# Reshaping a minibinder against a HicA family toxin

The target is a bacterial HicA family toxin, the toxic half of a type II toxin-antitoxin system.

Target sequence: MNQKTYNDVISGKSDNNINFSDFCNLIVDLGFSFKGQKGSHKSYYHNGINERMTVQNANSKAKGYQVRQLRNIINKHSL

Its site spans strands (K35 to K38, H41, S43 to Y45, R52 to T54), nearby loops (G39, Q56, K63) and a helical patch (Y65, Q66, R68, Q69). The binder is a 91-residue minibinder that meets this surface with its second and third helices.

Starting binder sequence: MSLLEEAKEIYKEIAQKVLDFFKDYKENGEDTEKLKKEADDLLDDLESSQERIYKILEKLTDKKEQAEVEDFMYQVDDYMSQVFDIENLLN

A model of the two together, with the target as the first chain:
Amino acid sequence: MNQKTYNDVISGKSDNNINFSDFCNLIVDLGFSFKGQKGSHKSYYHNGINERMTVQNANSKAKGYQVRQLRNIINKHSL
Amino acid sequence: MSLLEEAKEIYKEIAQKVLDFFKDYKENGEDTEKLKKEADDLLDDLESSQERIYKILEKLTDKKEQAEVEDFMYQVDDYMSQVFDIENLLN
Repeated sequence: MNQKTYNDVISGKSDNNINFSDFCNLIVDLGFSFKGQKGSHKSYYHNGINERMTVQNANSKAKGYQVRQLRNIINKHSL
Repeated sequence: MSLLEEAKEIYKEIAQKVLDFFKDYKENGEDTEKLKKEADDLLDDLESSQERIYKILEKLTDKKEQAEVEDFMYQVDDYMSQVFDIENLLN
């Protein structure tokens, strides 16, 4: 697991500055499965906790609201 | 029209299209070729609506308005995932 990216998501201090590829890798490391891509959107599903993430590259970074979404999922399910 | 009201209207429009599609899928699920076309067109509309709402979110400065529009973003993203799942089931 990329511990730096995990810590950056959890801290809430870097929400507009998370590299998109690192963000997607973290999603998979947390147990989400990649479901596919439609246009610019990548879809992920976590069967164990029944959570979904649909994410899009924004100039090589994750969108801030989606970083907050992932942080909320981590906190809710103690990932 | 305020930025928040604009975002609400975009969300209301796309949410209704999604609900109409869910009803059509439930009632007419055997017409898989028609439903695949509907799902594909709806996914294009969802992506367009998502980008329009996101541009509004980027312009907002009020914390309460940002949170409300973020909720619209979460729901639109979730709708995209659900419609994508249905399209895959139809293939």

All structures here, and all judgments of whether binding rises, falls or holds, are computed rather than measured. Each mutant is built on the best design so far and compared with it. Substitutions always refer to the binder.

## L43→S/D85→M

True or false: L43→S/D85→M changes binding very little? False; predicted binding improves. Serine rests against the target's K38, as leucine did. Methionine gives up the aspartate's salt bridges to the target's K35 and R52 and finds no steady partner. The contacts don't explain the gain, but both substitutions carry forward.

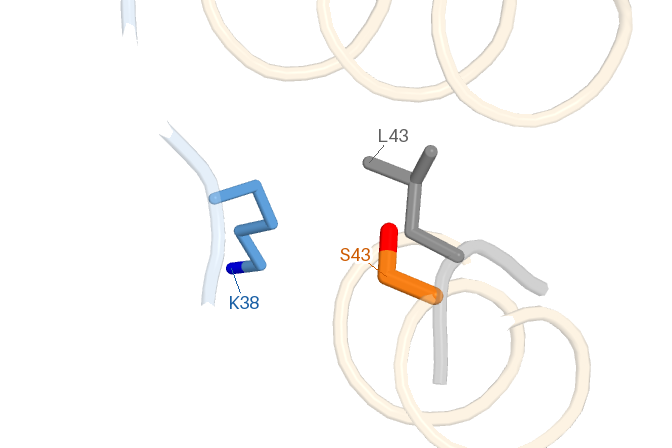
L43→S beside the target's K38, with the old side chain in gray, the new one in orange and target residues in blue. The close-ups each come from a single predicted structure, whose polar contacts are dashed; some don't hold up in repeat predictions, and the text doesn't count them.

## Y54→Q/M73→F/D78→I

Should we expect Y54→Q/M73→F/D78→I to leave binding intact, or change it? Change it, much for the worse, the prediction says. Previously, the binder's Y54 lay against the target's K63 and Y65, M73 touched that same tyrosine, and D78 paired with the target's R52. The mutant cannot be placed reliably on the target, so its contacts offer no diagnosis.

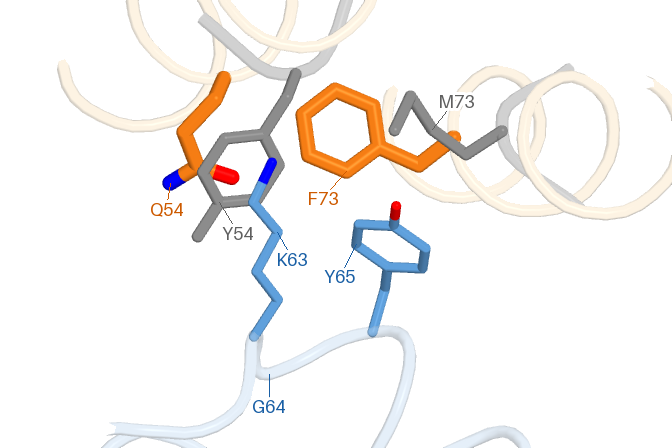
M73→F and Y54→Q near the target's K63, G64 and Y65.

## E58→Y/Y74→A

Is E58→Y/Y74→A predicted to be an improvement? No, a long step backward. Binder position 58 has no steady contact either way. The binder's Y74, however, covered the target's Y65 and Q69 and hydrogen-bonded to the Y65 backbone, whereas alanine only grazes Q69. Losing the ring and its hydroxyl is the likely cost.

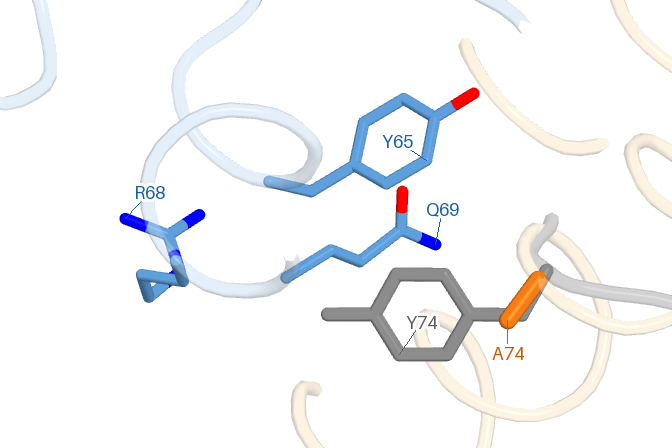
Y74→A facing the target's Y65, R68 and Q69.

## E47→M/S81→V

Should E47→M/S81→V be considered a downgrade? No, it is a predicted upgrade. Methionine drops the glutamate's hydrogen bond to the target's S40, keeps contact with H41 and reaches K38. Valine settles against the target's S43, R52 and T54, which serine only brushed. Fuller nonpolar packing plausibly outweighs the hydrogen bonds lost here and elsewhere. Both substitutions carry forward.

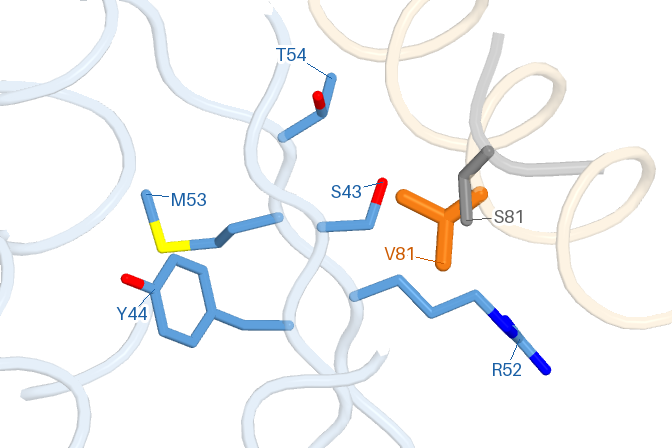
S81→V against the target's S43, Y44 and R52 to T54.

## S2→T/E58→Y/Y74→A

True or false: S2→T/E58→Y/Y74→A makes little difference? False; predicted binding deteriorates. Binder positions 2 and 58 make no lasting contact. Alanine does rest on the target's Q69 this time, but the tyrosine's packing and backbone hydrogen bond at the target's Y65 are gone, which again points to position 74.

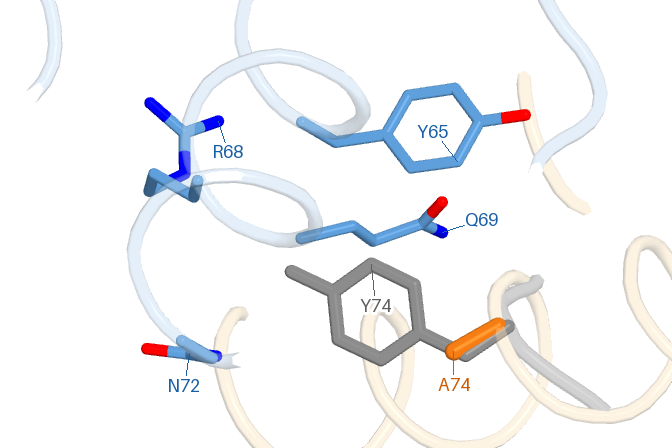
Y74→A near the target's Y65, R68, Q69 and N72.

## M47→E/V76→I/D77→G

Will M47→E/V76→I/D77→G preserve binding, or alter it? Predicted binding is about the same. Glutamate still touches the target's H41 but not K38, and binder position 76 stays out of contact. Glycine gives up the aspartate's hold on the target's Y65 and only skims T54. These contacts seem dispensable, but with no gain, nothing is kept.

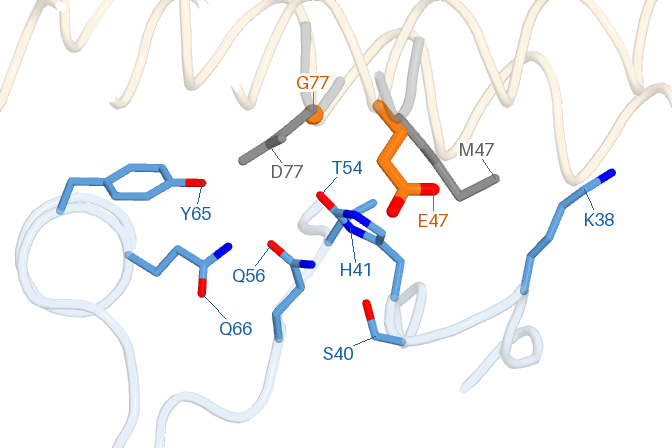
M47→E and D77→G with target residues including K38, H41, T54 and Y65.

## M47→E/Q50→F/Q82→E

Does M47→E/Q50→F/Q82→E improve on the best design so far? No, it is predicted to be far worse. Phenylalanine trades the glutamine's hydrogen bonds to the target's Q56 and Y65 for packing on H41, K63 and Y65. The binder's E82 hardly reaches the target's R52, and D78 loses that arginine too. Since M47→E was tolerated in the previous mutant, suspicion falls on the bulky ring or the disturbance around R52.

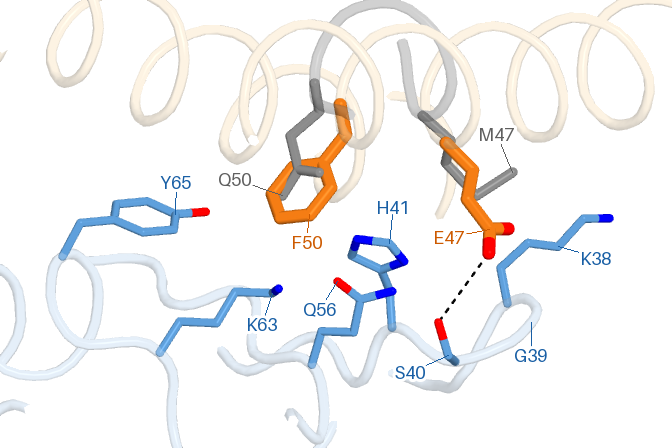
Q50→F and M47→E with target residues including H41, Q56, K63 and Y65.

## Y54→E/L89→K

Is Y54→E/L89→K a downgrade? No, the prediction is essentially a lateral move. Glutamate loses the tyrosine's contact with the target's Y65 but stays against K63 and forms a salt bridge with it. Charge pairing may compensate for the missing ring. Binder position 89 has no steady partner, and neither substitution is kept.

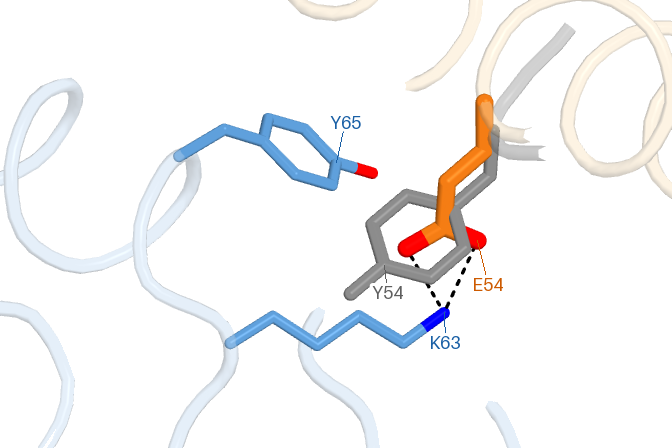
Y54→E beside the target's K63 and Y65.

## D78→E/F84→N

True or false: D78→E/F84→N leaves binding much as it is? False; predicted binding falls sharply. Glutamate retains the salt bridge to the target's R52, though not the packing. Phenylalanine covered the target's K35, G36 and K38, while asparagine just grazes K38. Glycine leaves a strand's backbone exposed, and a small polar group is probably a poor cover for it.

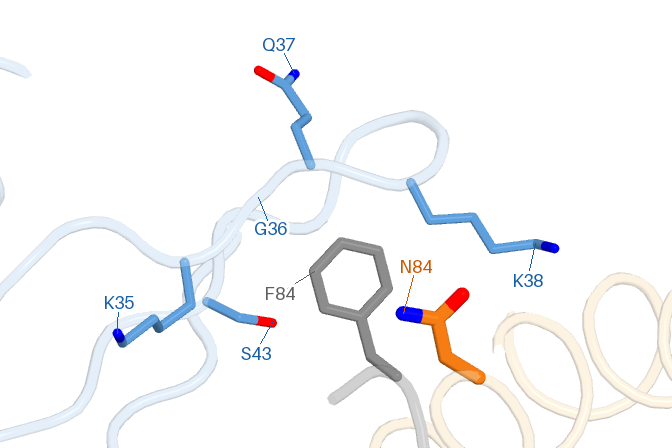
F84→N over the target's K35 to K38 and S43.

## Q16→K/D77→G

Should we expect Q16→K/D77→G to shift binding? No, it stays about level in the prediction. Position 16, on the binder's first helix, makes no steady contact. Glycine again loses the packing and hydrogen bond at the target's Y65, reinforcing the idea that the binder's D77 is optional. The best design so far stands.

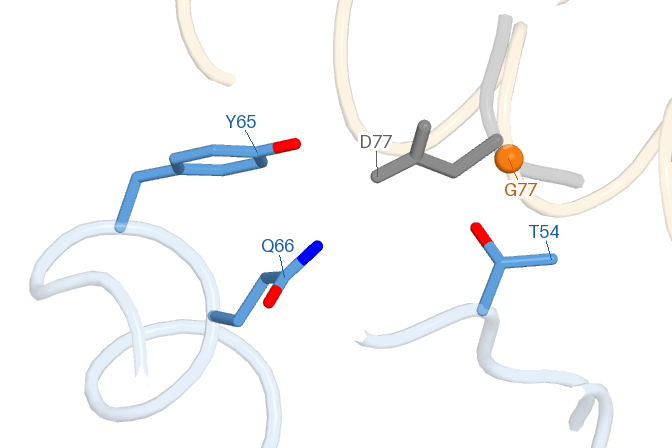
D77→G opposite the target's T54, Y65 and Q66.

## D78→N/L89→K

Is D78→N/L89→K a step forward? No, the two designs are predicted to be roughly equal, so it is set aside. Asparagine lies against the target's R52 without the aspartate's salt bridge, and the binder's K89 finds no partner. A negative charge at position 78 appears unnecessary.

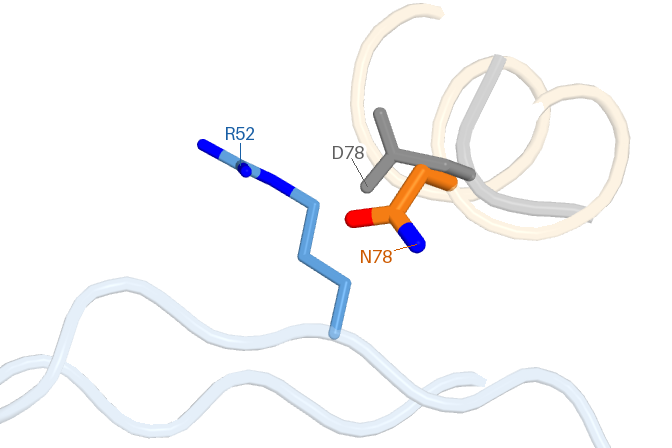
D78→N next to the target's R52.

## K12→E/Y54→E

Does K12→E/Y54→E count as a downgrade? No, it is a predicted tie and is not adopted. Binder position 12 stays off the interface. Glutamate at 54 once more exchanges contact with the target's Y65 for a salt bridge to K63. The binder's Y74 also loses its backbone hydrogen bond, so that bond alone seems not to be essential.

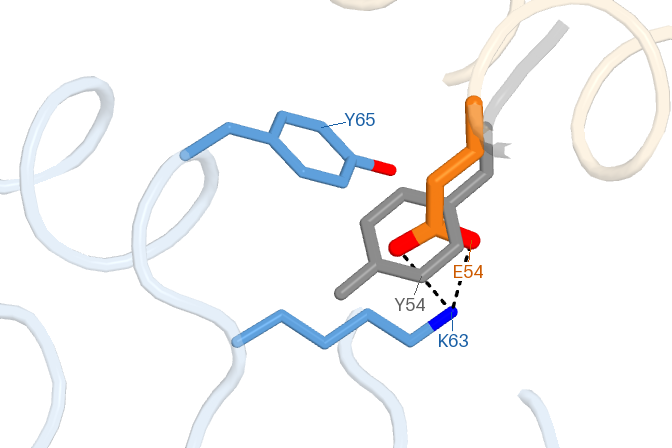
Y54→E with the target's K63 and Y65.

## D40→N/V81→E

True or false: D40→N/V81→E barely affects binding? False; predicted binding is far weaker. Asparagine reduces the salt bridge with the target's K38 to a hydrogen bond. Glutamate hydrogen-bonds to the target's S43 but abandons valine's packing there and on R52 and T54, and neighboring binder residues lose contacts too. A charge may fit this snug spot badly, though either substitution could be responsible.

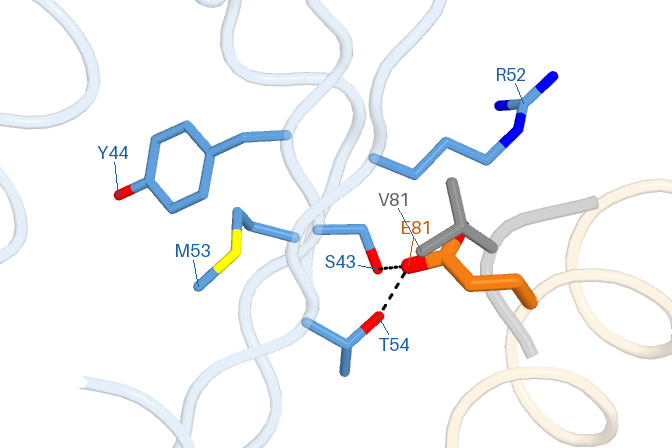
V81→E facing the target's S43, Y44 and R52 to T54.

## Y54→E/D77→G

Does binding hold or change with Y54→E/D77→G? It is predicted to hold. Glutamate pairs with the target's K63 and here also touches Y65, while glycine keeps only a faint contact with the target's T54. Each was tolerated in other mutants, and together they bring no gain to carry forward.

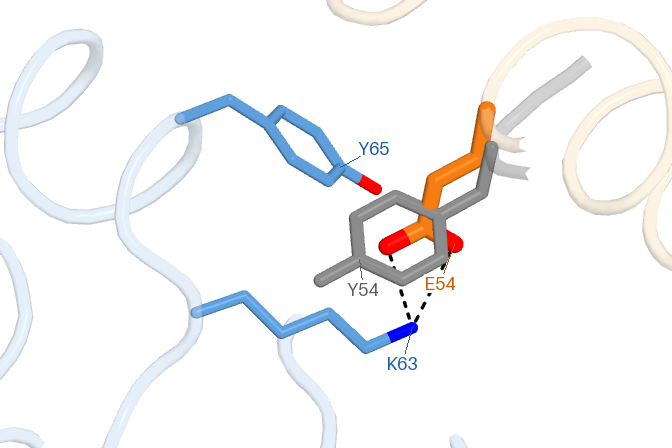
Y54→E alongside the target's K63 and Y65.

## Y54→Q/D78→T/Q82→L

Is Y54→Q/D78→T/Q82→L an improvement? No, the prediction shows a large setback. Glutamine scarcely touches the target's K63 and Y65, offering neither tyrosine's broad face nor glutamate's charge. Threonine loses the salt bridge and most contact with the target's R52, while leucine maintains the packing there. Positions 54 and 78 are both plausible causes.

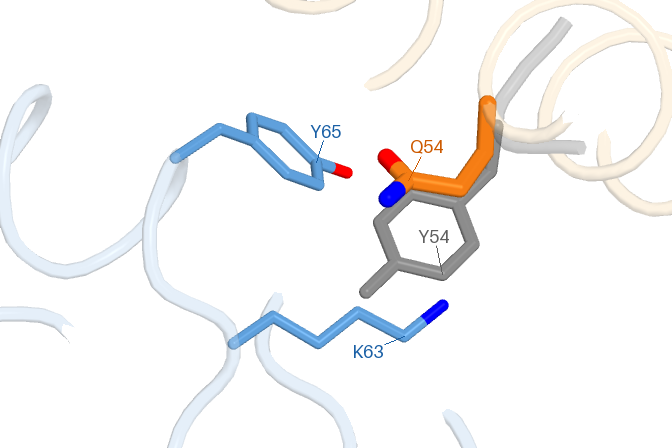
Y54→Q near the target's K63 and Y65.

## Y54→A/N88→D

Should Y54→A/N88→D be called a downgrade? Yes, a severe one by prediction. Alanine leaves the target's Y65 and only brushes K63. Aspartate at 88 loses what was already a marginal contact with the target's K35. The larger loss is at position 54, making it the likelier cause.

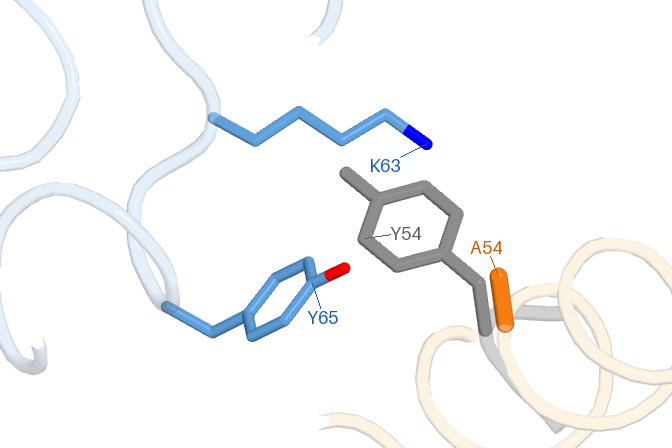
Y54→A opposite the target's K63 and Y65.

## Q50→S/D78→S/F84→I

True or false: Q50→S/D78→S/F84→I changes binding very little? False; predicted binding improves. Serine at 50 gives up hydrogen bonds to the target's Q56 and Y65, and serine at 78 touches R52 without a salt bridge. Isoleucine keeps a nonpolar cover on the target's K35 and G36 but releases K38, which gains contacts from the binder's D40, S43 and D44. Smaller side chains may let the helices reseat around that lysine. No one substitution can claim the credit, and all three carry forward.

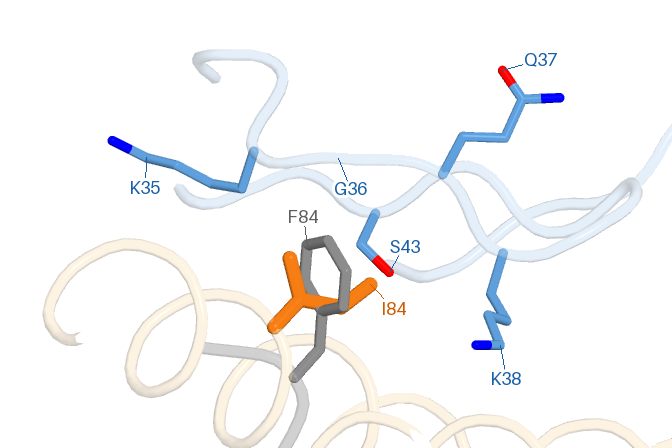
F84→I over the target's K35 to K38 and S43.

## Y54→G/V81→I

Should we expect binding to survive Y54→G/V81→I unchanged? No, it is predicted to suffer badly. Glycine loses the contacts with the target's K63 and Y65 and may also destabilize the binder's helix. Isoleucine still packs on the target's S43 and R52, swapping Y44 for M53. Earlier results implicate position 54, though the added bulk at 81 cannot be cleared.

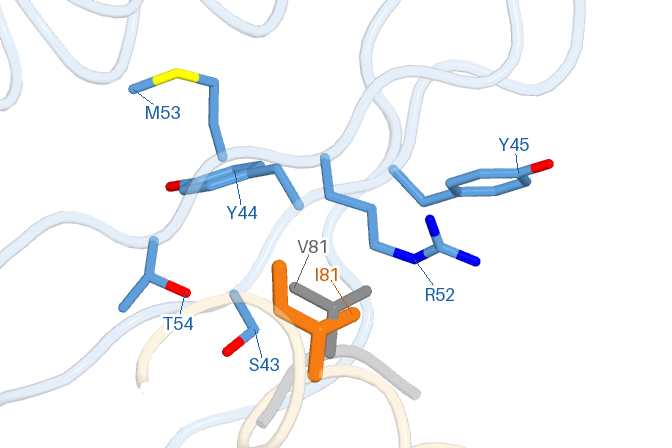
V81→I against the target's S43 to Y45 and R52 to T54.

## E38→D/E58→Y

Does E38→D/E58→Y come out ahead? No, it is predicted to be about equal and is not kept. Neither binder position touches the target steadily, before or after. Tolerance of E58→Y here supports blaming Y74→A for the earlier losses.

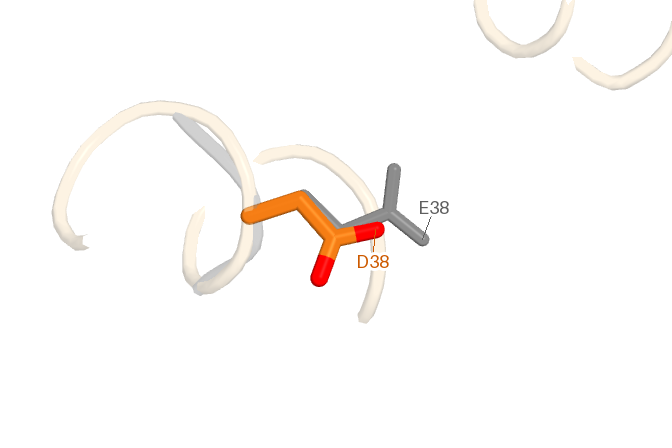
E38→D, with no target residue close enough to be drawn.

## The best design overall

The best design carries L43→S/E47→M/Q50→S/D78→S/S81→V/F84→I/D85→M. It is predicted to bind far better than the starting design, with a confidently modelled interface.

Final binder sequence: MSLLEEAKEIYKEIAQKVLDFFKDYKENGEDTEKLKKEADDLSDDLMSSSERIYKILEKLTDKKEQAEVEDFMYQVDSYMVQVIMIENLLN

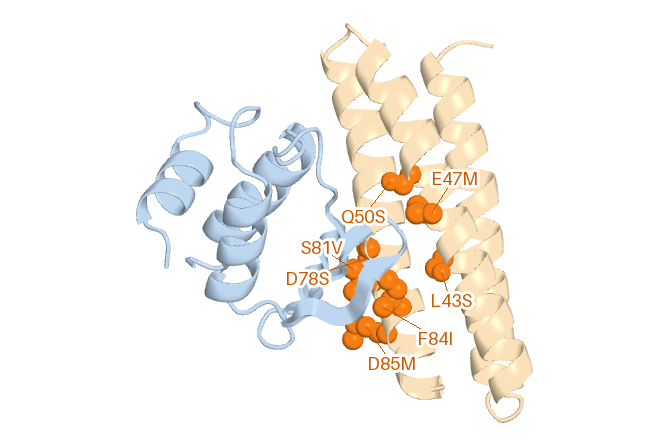
The whole final complex, with the target in pale blue, the binder in pale orange and side chains that differ from the start as orange spheres.

## What this target wants

Around the target's Y65, the predictions favor a tyrosine at binder position 74, with packing from E70 and M73. Binder position 54 needs either tyrosine to lie across the target's K63 and Y65 or glutamate to pair with K63.

Along the strands, they favor nonpolar side chains: valine at binder position 81 against the target's S43, Y44 and R52, isoleucine or phenylalanine at 84 over K35 and G36, and methionine at 85, which ends up on K35 and Y45. The target's K38 is held by the binder's D40, S43, D44 and M47. Serine suits binder positions 50 and 78, while a salt bridge from 78 and the side chain at 77 appear optional.

The predictions argue against alanine at binder position 74 and against glutamine, alanine or glycine at 54. Phenylalanine at 50, glutamate at 81 and asparagine at 84 also look risky, though each was tried only alongside other substitutions.